# Redesigning a nanobody against a DUF2250 protein

The target, a DUF2250 domain-containing protein from Thermoplasmatales: MEDAEIKKKLAMDHQMLMVLEHFQLAKLDYAKNVKIYTSIPQENVEIYIERLYSMELLEKYSGSSVKRTQAKLKKTNEVHKHHTYYELTNKGHYILKDMTEKEYIKYLQVECLKLLVLKRLRKENREKCAKLYDMGLMDKNYEPTSMGLAVVDLARRRQIKIL

The starting nanobody: QVQLQESGGGLVQPGGSLRLSCAASGFTFSDYAMSWVRQAPGEGREWVSYIRSFLGSTYYARSVKGRFTIARDNVKNTLYLLMDSLKSDDTAVYYCARTDFSGGRGLTYDHWGQGTQVTVSS

Structure prediction before any mutation:
Amino acid sequence: MEDAEIKKKLAMDHQMLMVLEHFQLAKLDYAKNVKIYTSIPQENVEIYIERLYSMELLEKYSGSSVKRTQAKLKKTNEVHKHHTYYELTNKGHYILKDMTEKEYIKYLQVECLKLLVLKRLRKENREKCAKLYDMGLMDKNYEPTSMGLAVVDLARRRQIKIL
Amino acid sequence: QVQLQESGGGLVQPGGSLRLSCAASGFTFSDYAMSWVRQAPGEGREWVSYIRSFLGSTYYARSVKGRFTIARDNVKNTLYLLMDSLKSDDTAVYYCARTDFSGGRGLTYDHWGQGTQVTVSS
Repeated sequence: MEDAEIKKKLAMDHQMLMVLEHFQLAKLDYAKNVKIYTSIPQENVEIYIERLYSMELLEKYSGSSVKRTQAKLKKTNEVHKHHTYYELTNKGHYILKDMTEKEYIKYLQVECLKLLVLKRLRKENREKCAKLYDMGLMDKNYEPTSMGLAVVDLARRRQIKIL
Repeated sequence: QVQLQESGGGLVQPGGSLRLSCAASGFTFSDYAMSWVRQAPGEGREWVSYIRSFLGSTYYARSVKGRFTIARDNVKNTLYLLMDSLKSDDTAVYYCARTDFSGGRGLTYDHWGQGTQVTVSS
């Protein structure tokens, strides 16, 4: 899978991006701890980890013990690990580094963001703009999330006309 | 020339609230992930919360999740920590830190503010 396609999938699925970013923070972690920190249901976390593993963005940790110096979000050392641990690959690291403002802008739905900010999303155009929800920019009540407001600020800073 | 300046600390009763601010200068604030890190008397530094550079993903230590809210204003170059339901265990110096992911070592920090004191006592 090409890097451009990977970045597109990450930009279009906020939860998958959150799971991948979790491993950048934690260095080394397992699905239940990802659930605890992200609040994504564990069954969804496991699906995202499997997809990220198949994209070669995550790899399995083969060691028998886990220390807090290796797993940054772990509270205690583990002499014998009880979970399947994953860590970010070199590809995972550089894909996350490449998820810049410039890269993300390519996927903005400017017209839908404009309707969202002006509170003009109505029944007839909500399905057209459903990707704002998948991207984490709009909540289920059709209100901008904090991320949605940040993206509007990004567009303004980059002189992309939304308002 | 990177500068981080915390403010908003103080003395508060258990169950109280505070809002910390961190003014950033000398770098492109919106390009960097930011963290709050705290240090209680006689303890090592403890990560509290993290916010991604431009998409607003937020993370919290288990001890503060549900009580603390991290936020950023990339227009004002300011990082915030809203602290609710404060406990005596939250007494610490709170630092604003610029997160550094170089070297693949997870959460690390390359620049720190001087800190602001938060004291929770009855």

The site is mostly helical. The nanobody's CDR2 reaches from target E21, H22 and L25 to a patch around M99, Y104 and M147. CDR3 covers target Q24 and L25, while the framework meets target I36 to S39 and L73. Residues are numbered sequentially along each chain, not by an antibody scheme, and all replacements are in the nanobody. Every structure and outcome here is computed rather than measured.

Design 1. F54N/G104M replaces a CDR2 ring lying against target M99, T100, E101 and Y104, and a CDR3 glycine grazing target K27 and H93. Relative to the starting nanobody, the pair seems to favor complex formation in the model, and it becomes the current lead. N54 keeps only target T100, while M104 reaches target T89, N90 and H93. Binder R52 and L55 gain contacts, though Y50 and K65 lose hydrogen bonds. A smaller residue at 54 may let CDR2 settle closer, but either replacement could be responsible.

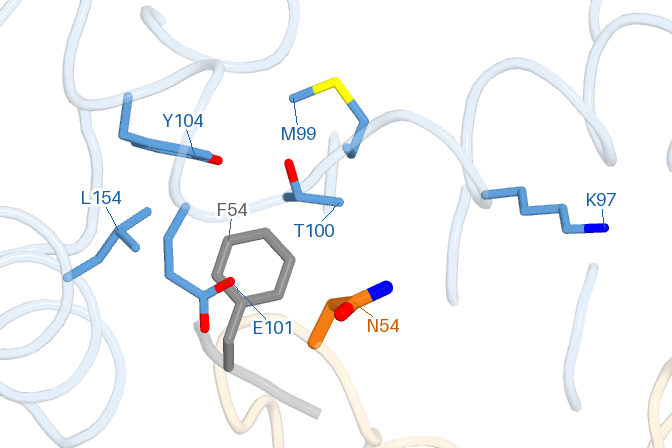
F54N near target M99, T100, E101 and Y104, with the old side chain gray, the new one orange and target residues blue. In every panel, a dashed line is a polar contact in that particular model; a bond that most other predictions lack is treated as absent in the text.

Design 2. Y50V/L55F alters two CDR2 residues: Y50 rests on target L25, and L55 nestles among target M99, T100, E101, Y104 and M147. The pair is expected to weaken binding greatly. No reliable pose emerges, so new contacts cannot be read. Valine may fall short of target L25, and phenylalanine may crowd the space that leucine fills.

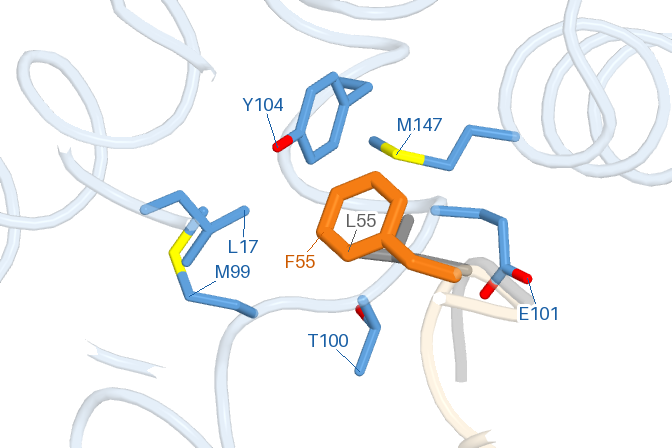
L55F, laid onto the earlier pose, among target M99, Y104 and M147.

Design 3. Y50F/Y59P changes two CDR2 tyrosines that touch target L25, with Y59 also against target H22. Carrying both, the modelled complex appears far less stable than the current lead. The nanobody's placement is uncertain. Phenylalanine removes only a hydroxyl, whereas proline removes an aromatic ring and constrains the backbone, making it the more obvious, though unproven, suspect.

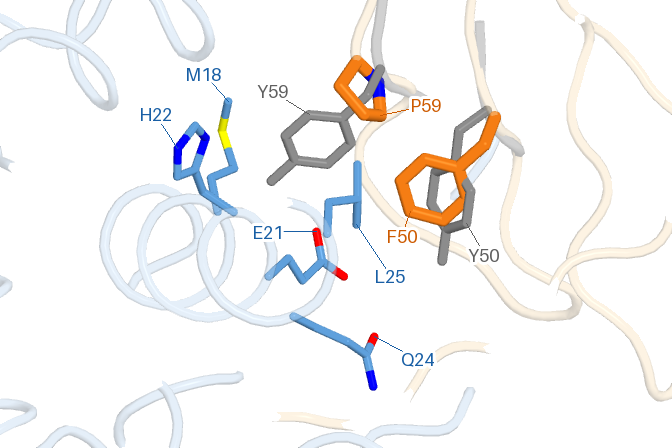
Y59P and Y50F, overlaid on the earlier pose, beside target E21, H22 and L25.

Design 4. G106T/L107I acts on CDR3, where G106 skims target Q24 to K27 and K72, and L107 holds target L25 through packing and a hydrogen bond between backbones. The variant's predicted affinity drops sharply, and no dependable complex is found. Both new side chains branch next to the backbone, which could distort the loop where it pairs with the target.

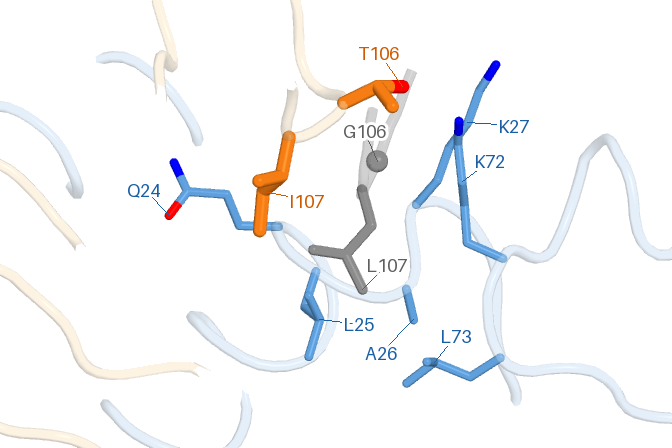
L107I and G106T near target Q24, L25, K27 and K72.

Design 5. Y50V/L107F replaces two residues that lean on target L25, one from CDR2 and one from CDR3. By prediction, it is likely a major setback. The model cannot place the nanobody with confidence. Shrinking one side chain while enlarging the other may spoil the fit around that leucine, even though both replacements are hydrophobic.

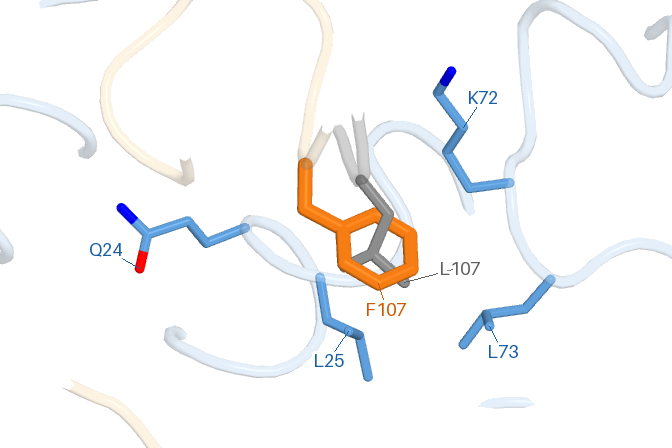
L107F beside target Q24, L25, K72 and L73.

Design 6. N54F/F101S restores the ring at 54, where asparagine touches target T100, and removes the CDR3 ring covering target Q24 and L25. Relative to the current lead, the pair is predicted to strongly disfavor complex formation. F54 contacts target T100, E101, Y104 and L154, while S101 offers only a backbone hydrogen bond to target Q24. Binder R52 and L55 lose the contacts gained in design 1. Both a displaced CDR2 and lost nonpolar cover on target L25 could contribute.

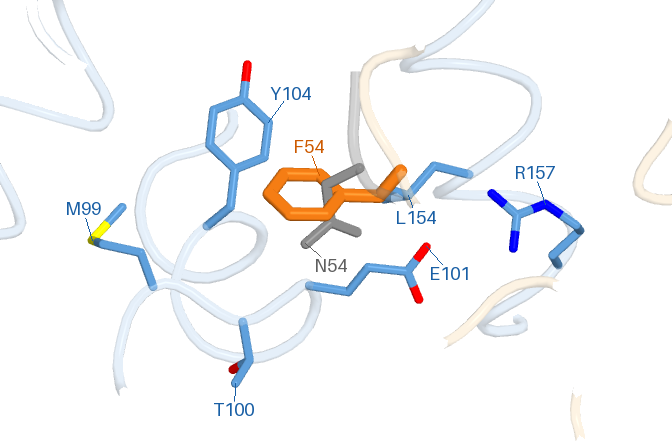
N54F near target T100, E101, Y104 and L154, with the old binder laid onto the new pose.

Design 7. G56T/M104L replaces a CDR2 glycine whose backbone hydrogen-bonds to target S146, and the methionine lying on target T89, N90 and H93. It is expected to weaken binding substantially, and it yields no trustworthy pose. Glycine permits close approaches and backbone angles that threonine resists, which may matter beside target S146, although the effect of M104L cannot be separated.

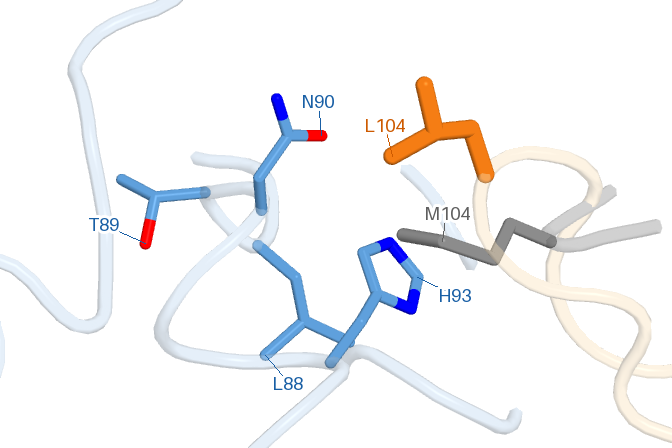
M104L beside target L88, T89, N90 and H93.

Design 8. R52Y/T108E changes the CDR2 arginine that forms a salt bridge with target E21 and both touches and hydrogen-bonds to target L96, plus a CDR3 threonine brushing target K72. With these replacements, the computed complex appears much less stable than the current lead. Y52 merely rests against target E21, and E108 hardly engages target K72. Binder N54 and L55 both leave target T100. Losing the charge pair plausibly outweighs the framework hydrogen bonds gained elsewhere.

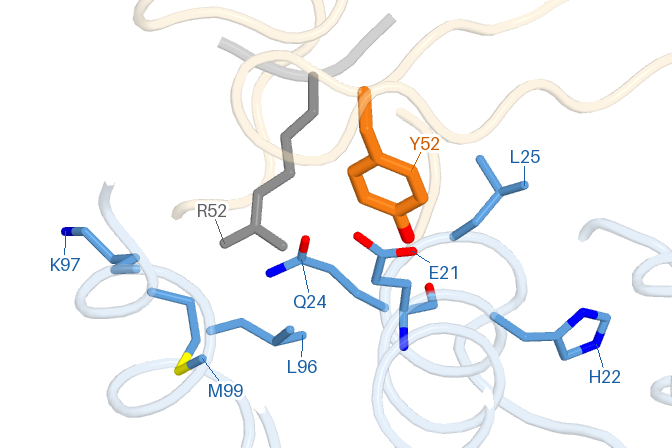
R52Y among target E21, Q24, L96 and M99.

Design 9. N54D/F101Y places a negative charge at the position touching target T100 and adds a hydroxyl to the ring on target Q24 and L25. Predicted affinity falls steeply. With no well-defined complex, the contacts offer no explanation. Aspartate might be repelled by nearby target E101, or the hydroxyl might lack room.

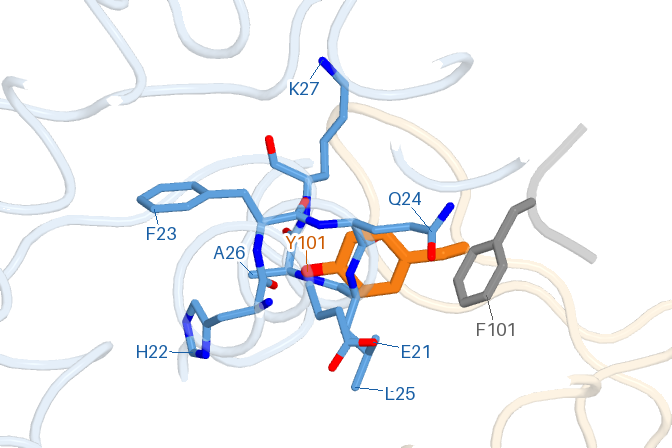
F101Y, superimposed on the earlier pose, near target Q24 and L25.

Design 10. F101P/M104F replaces the CDR3 side chains that meet target Q24 and L25 and target T89, N90 and H93, respectively. The predictions make this a likely severe setback, with the binding geometry unresolved. Proline could bend the loop away from target L25, and a rigid ring may not fit where flexible methionine lies.

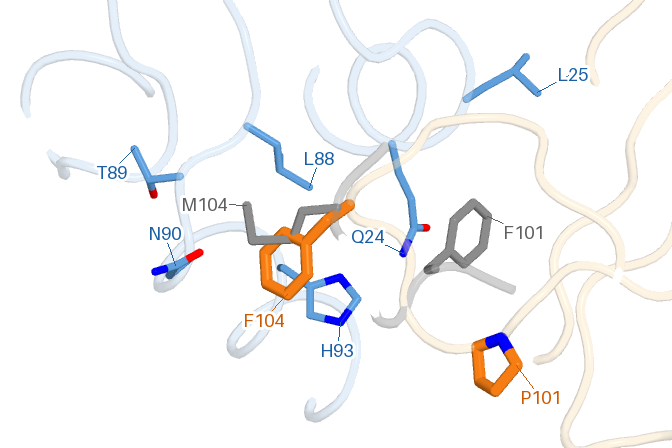
M104F and F101P with target Q24, L25, T89, N90 and H93.

Design 11. Y50F/Y59E removes the hydroxyl from Y50, next to target L25, and substitutes an acid for the ring against target H22 and L25. Compared with the current lead, it seems to disfavor complex formation heavily in the model. No convincing pose results. Glutamate would give up aromatic packing and bring negative charge toward target E21. Because design 3 also contains Y50F, however, the missing hydroxyl could matter in both.

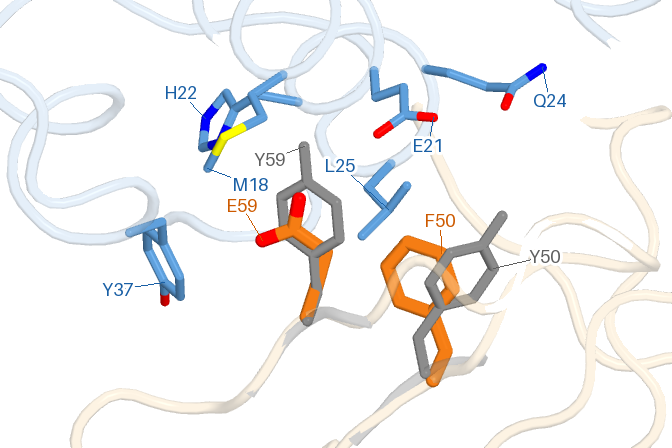
Y59E and Y50F, laid onto the earlier pose, near target E21, H22, L25 and Y37.

Design 12. F101L/M104G exchanges the ring on target Q24 and L25 for leucine and removes the side chain on target T89, N90 and H93. The pair is expected to improve binding and becomes the current lead, with N54 retained. L101 still covers target Q24 and L25, while G104 only grazes target K27. Binder S57 gains contact with target M147, and L55 loses target M99. Leucine may fit this surface more comfortably than phenylalanine, though the replacements are not tested separately. The methionine's contacts appear dispensable in this background.

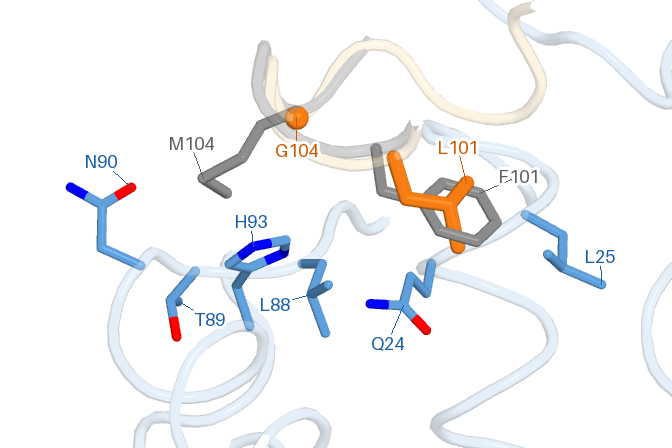
F101L and M104G with target Q24, L25, T89, N90 and H93.

Design 13. R52W/G106M replaces the arginine, now bonded to target E21 and the backbones of target L96 and M99, and a glycine lightly touching target Q24, L25, K27 and K72. The modelled complex appears far less stable than the current lead, and its arrangement is uncertain. Tryptophan cannot form the salt bridge, and methionine may crowd CDR3 against the target.

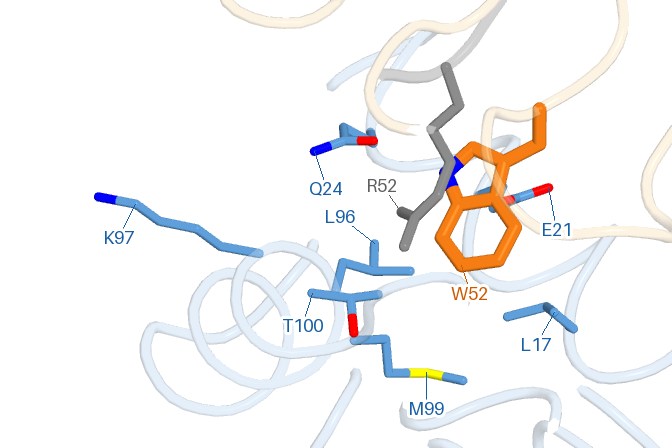
R52W among target E21, L96, M99 and T100.

Design 14. G56T/L101M changes the glycine hydrogen-bonded to target S146 and the leucine on target Q24 and L25. The variant's computed affinity decreases greatly, and no reliable placement is found. G56T also accompanies a large loss in design 7, suggesting that this position needs glycine, although each design carries a second replacement.

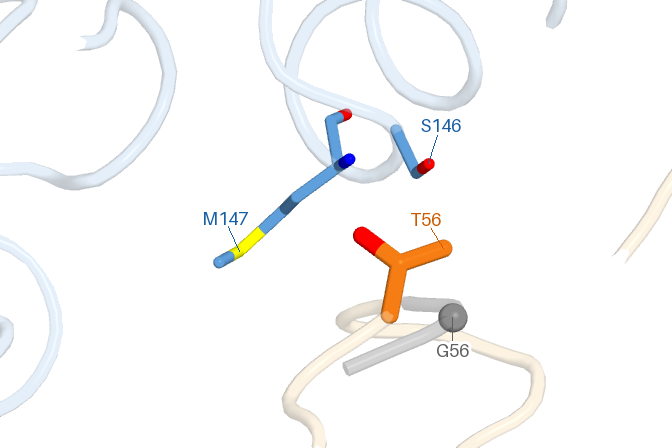
G56T beside target S146 and M147.

Design 15. R52Q/R105T removes two positive charges: R52 links target E21 with the backbones of target L96 and M99, whereas R105 in CDR3 only skirts target K27 and K72. This is predicted to be a large setback. Q52 scarcely reaches target E21 and Q24, and T105 stays peripheral. Binder L55, S57 and Y59 also lose contacts. Shorter, neutral glutamine probably cannot anchor CDR2 as arginine does, in keeping with the tyrosine and tryptophan variants.

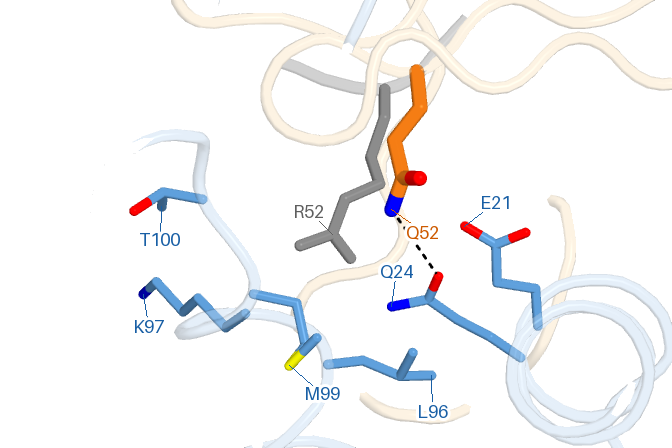
R52Q near target E21, Q24, L96 and M99.

Design 16. L55V/S102N shortens the leucine that lies on target T100, Y104 and M147 and hydrogen-bonds through its backbone to target E101, and changes a CDR3 serine grazing target H93. Relative to the current lead, the pair is predicted to disfavor complex formation markedly. V55 packs only against target M147, and its backbone bonds to target S146 instead. N102 makes little contact, while binder S57 and Y59 lose packing. Valine seems too short to span the patch.

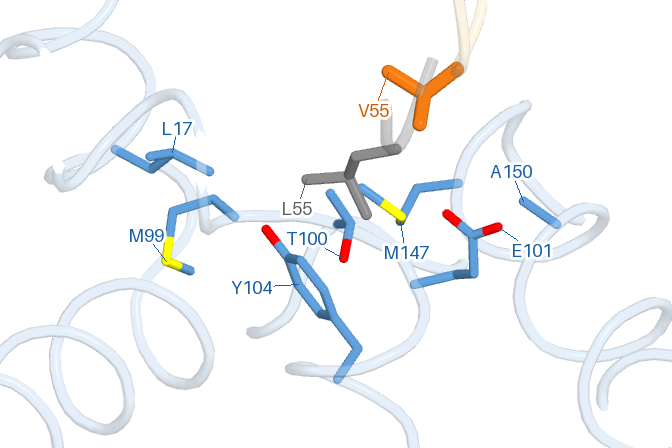
L55V among target T100, E101, Y104 and M147.

The best design overall is design 12, which differs from the start by F54N/F101L and is predicted to bind far better, with a confidently modelled interface.

Its sequence: QVQLQESGGGLVQPGGSLRLSCAASGFTFSDYAMSWVRQAPGEGREWVSYIRSNLGSTYYARSVKGRFTIARDNVKNTLYLLMDSLKSDDTAVYYCARTDLSGGRGLTYDHWGQGTQVTVSS

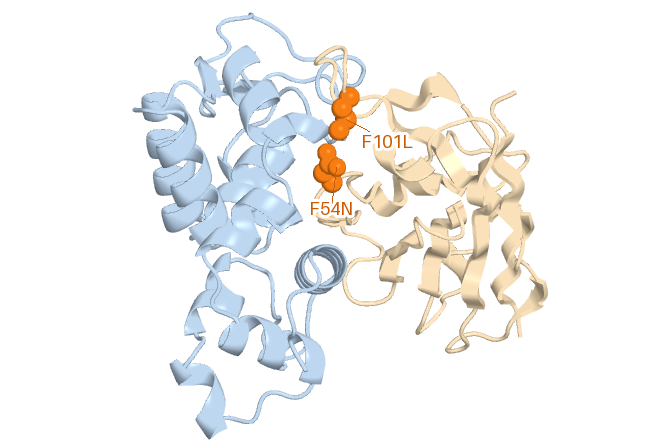
The whole final complex, with the target pale blue, the binder pale orange and side chains that differ from the start as orange spheres.

The predictions favor a binder that surrounds target L25 with close-fitting side chains: tyrosines at 50 and 59 and leucines at 101 and 107, the last also pairing with the target's backbone. In CDR2 they favor arginine at 52 for target E21 and the nearby backbone, a small neutral residue such as asparagine at 54, leucine at 55 across target T100, Y104 and M147, and glycine at 56 beside target S146. Binder S57 and framework W47, R62 and K65 complete the interface but remain untested, while binder position 104 seems to need no side chain.

The predictions disfavor designs that remove the charge at 52, resize the leucine at 55, replace the tyrosines at 50 and 59, or fill in the glycines at 56 and 106. Hydrophobicity alone seems insufficient, since designs with methionine at 101, or isoleucine or phenylalanine at 107, also fare poorly. Because every design changes two residues, each of these preferences remains an inference.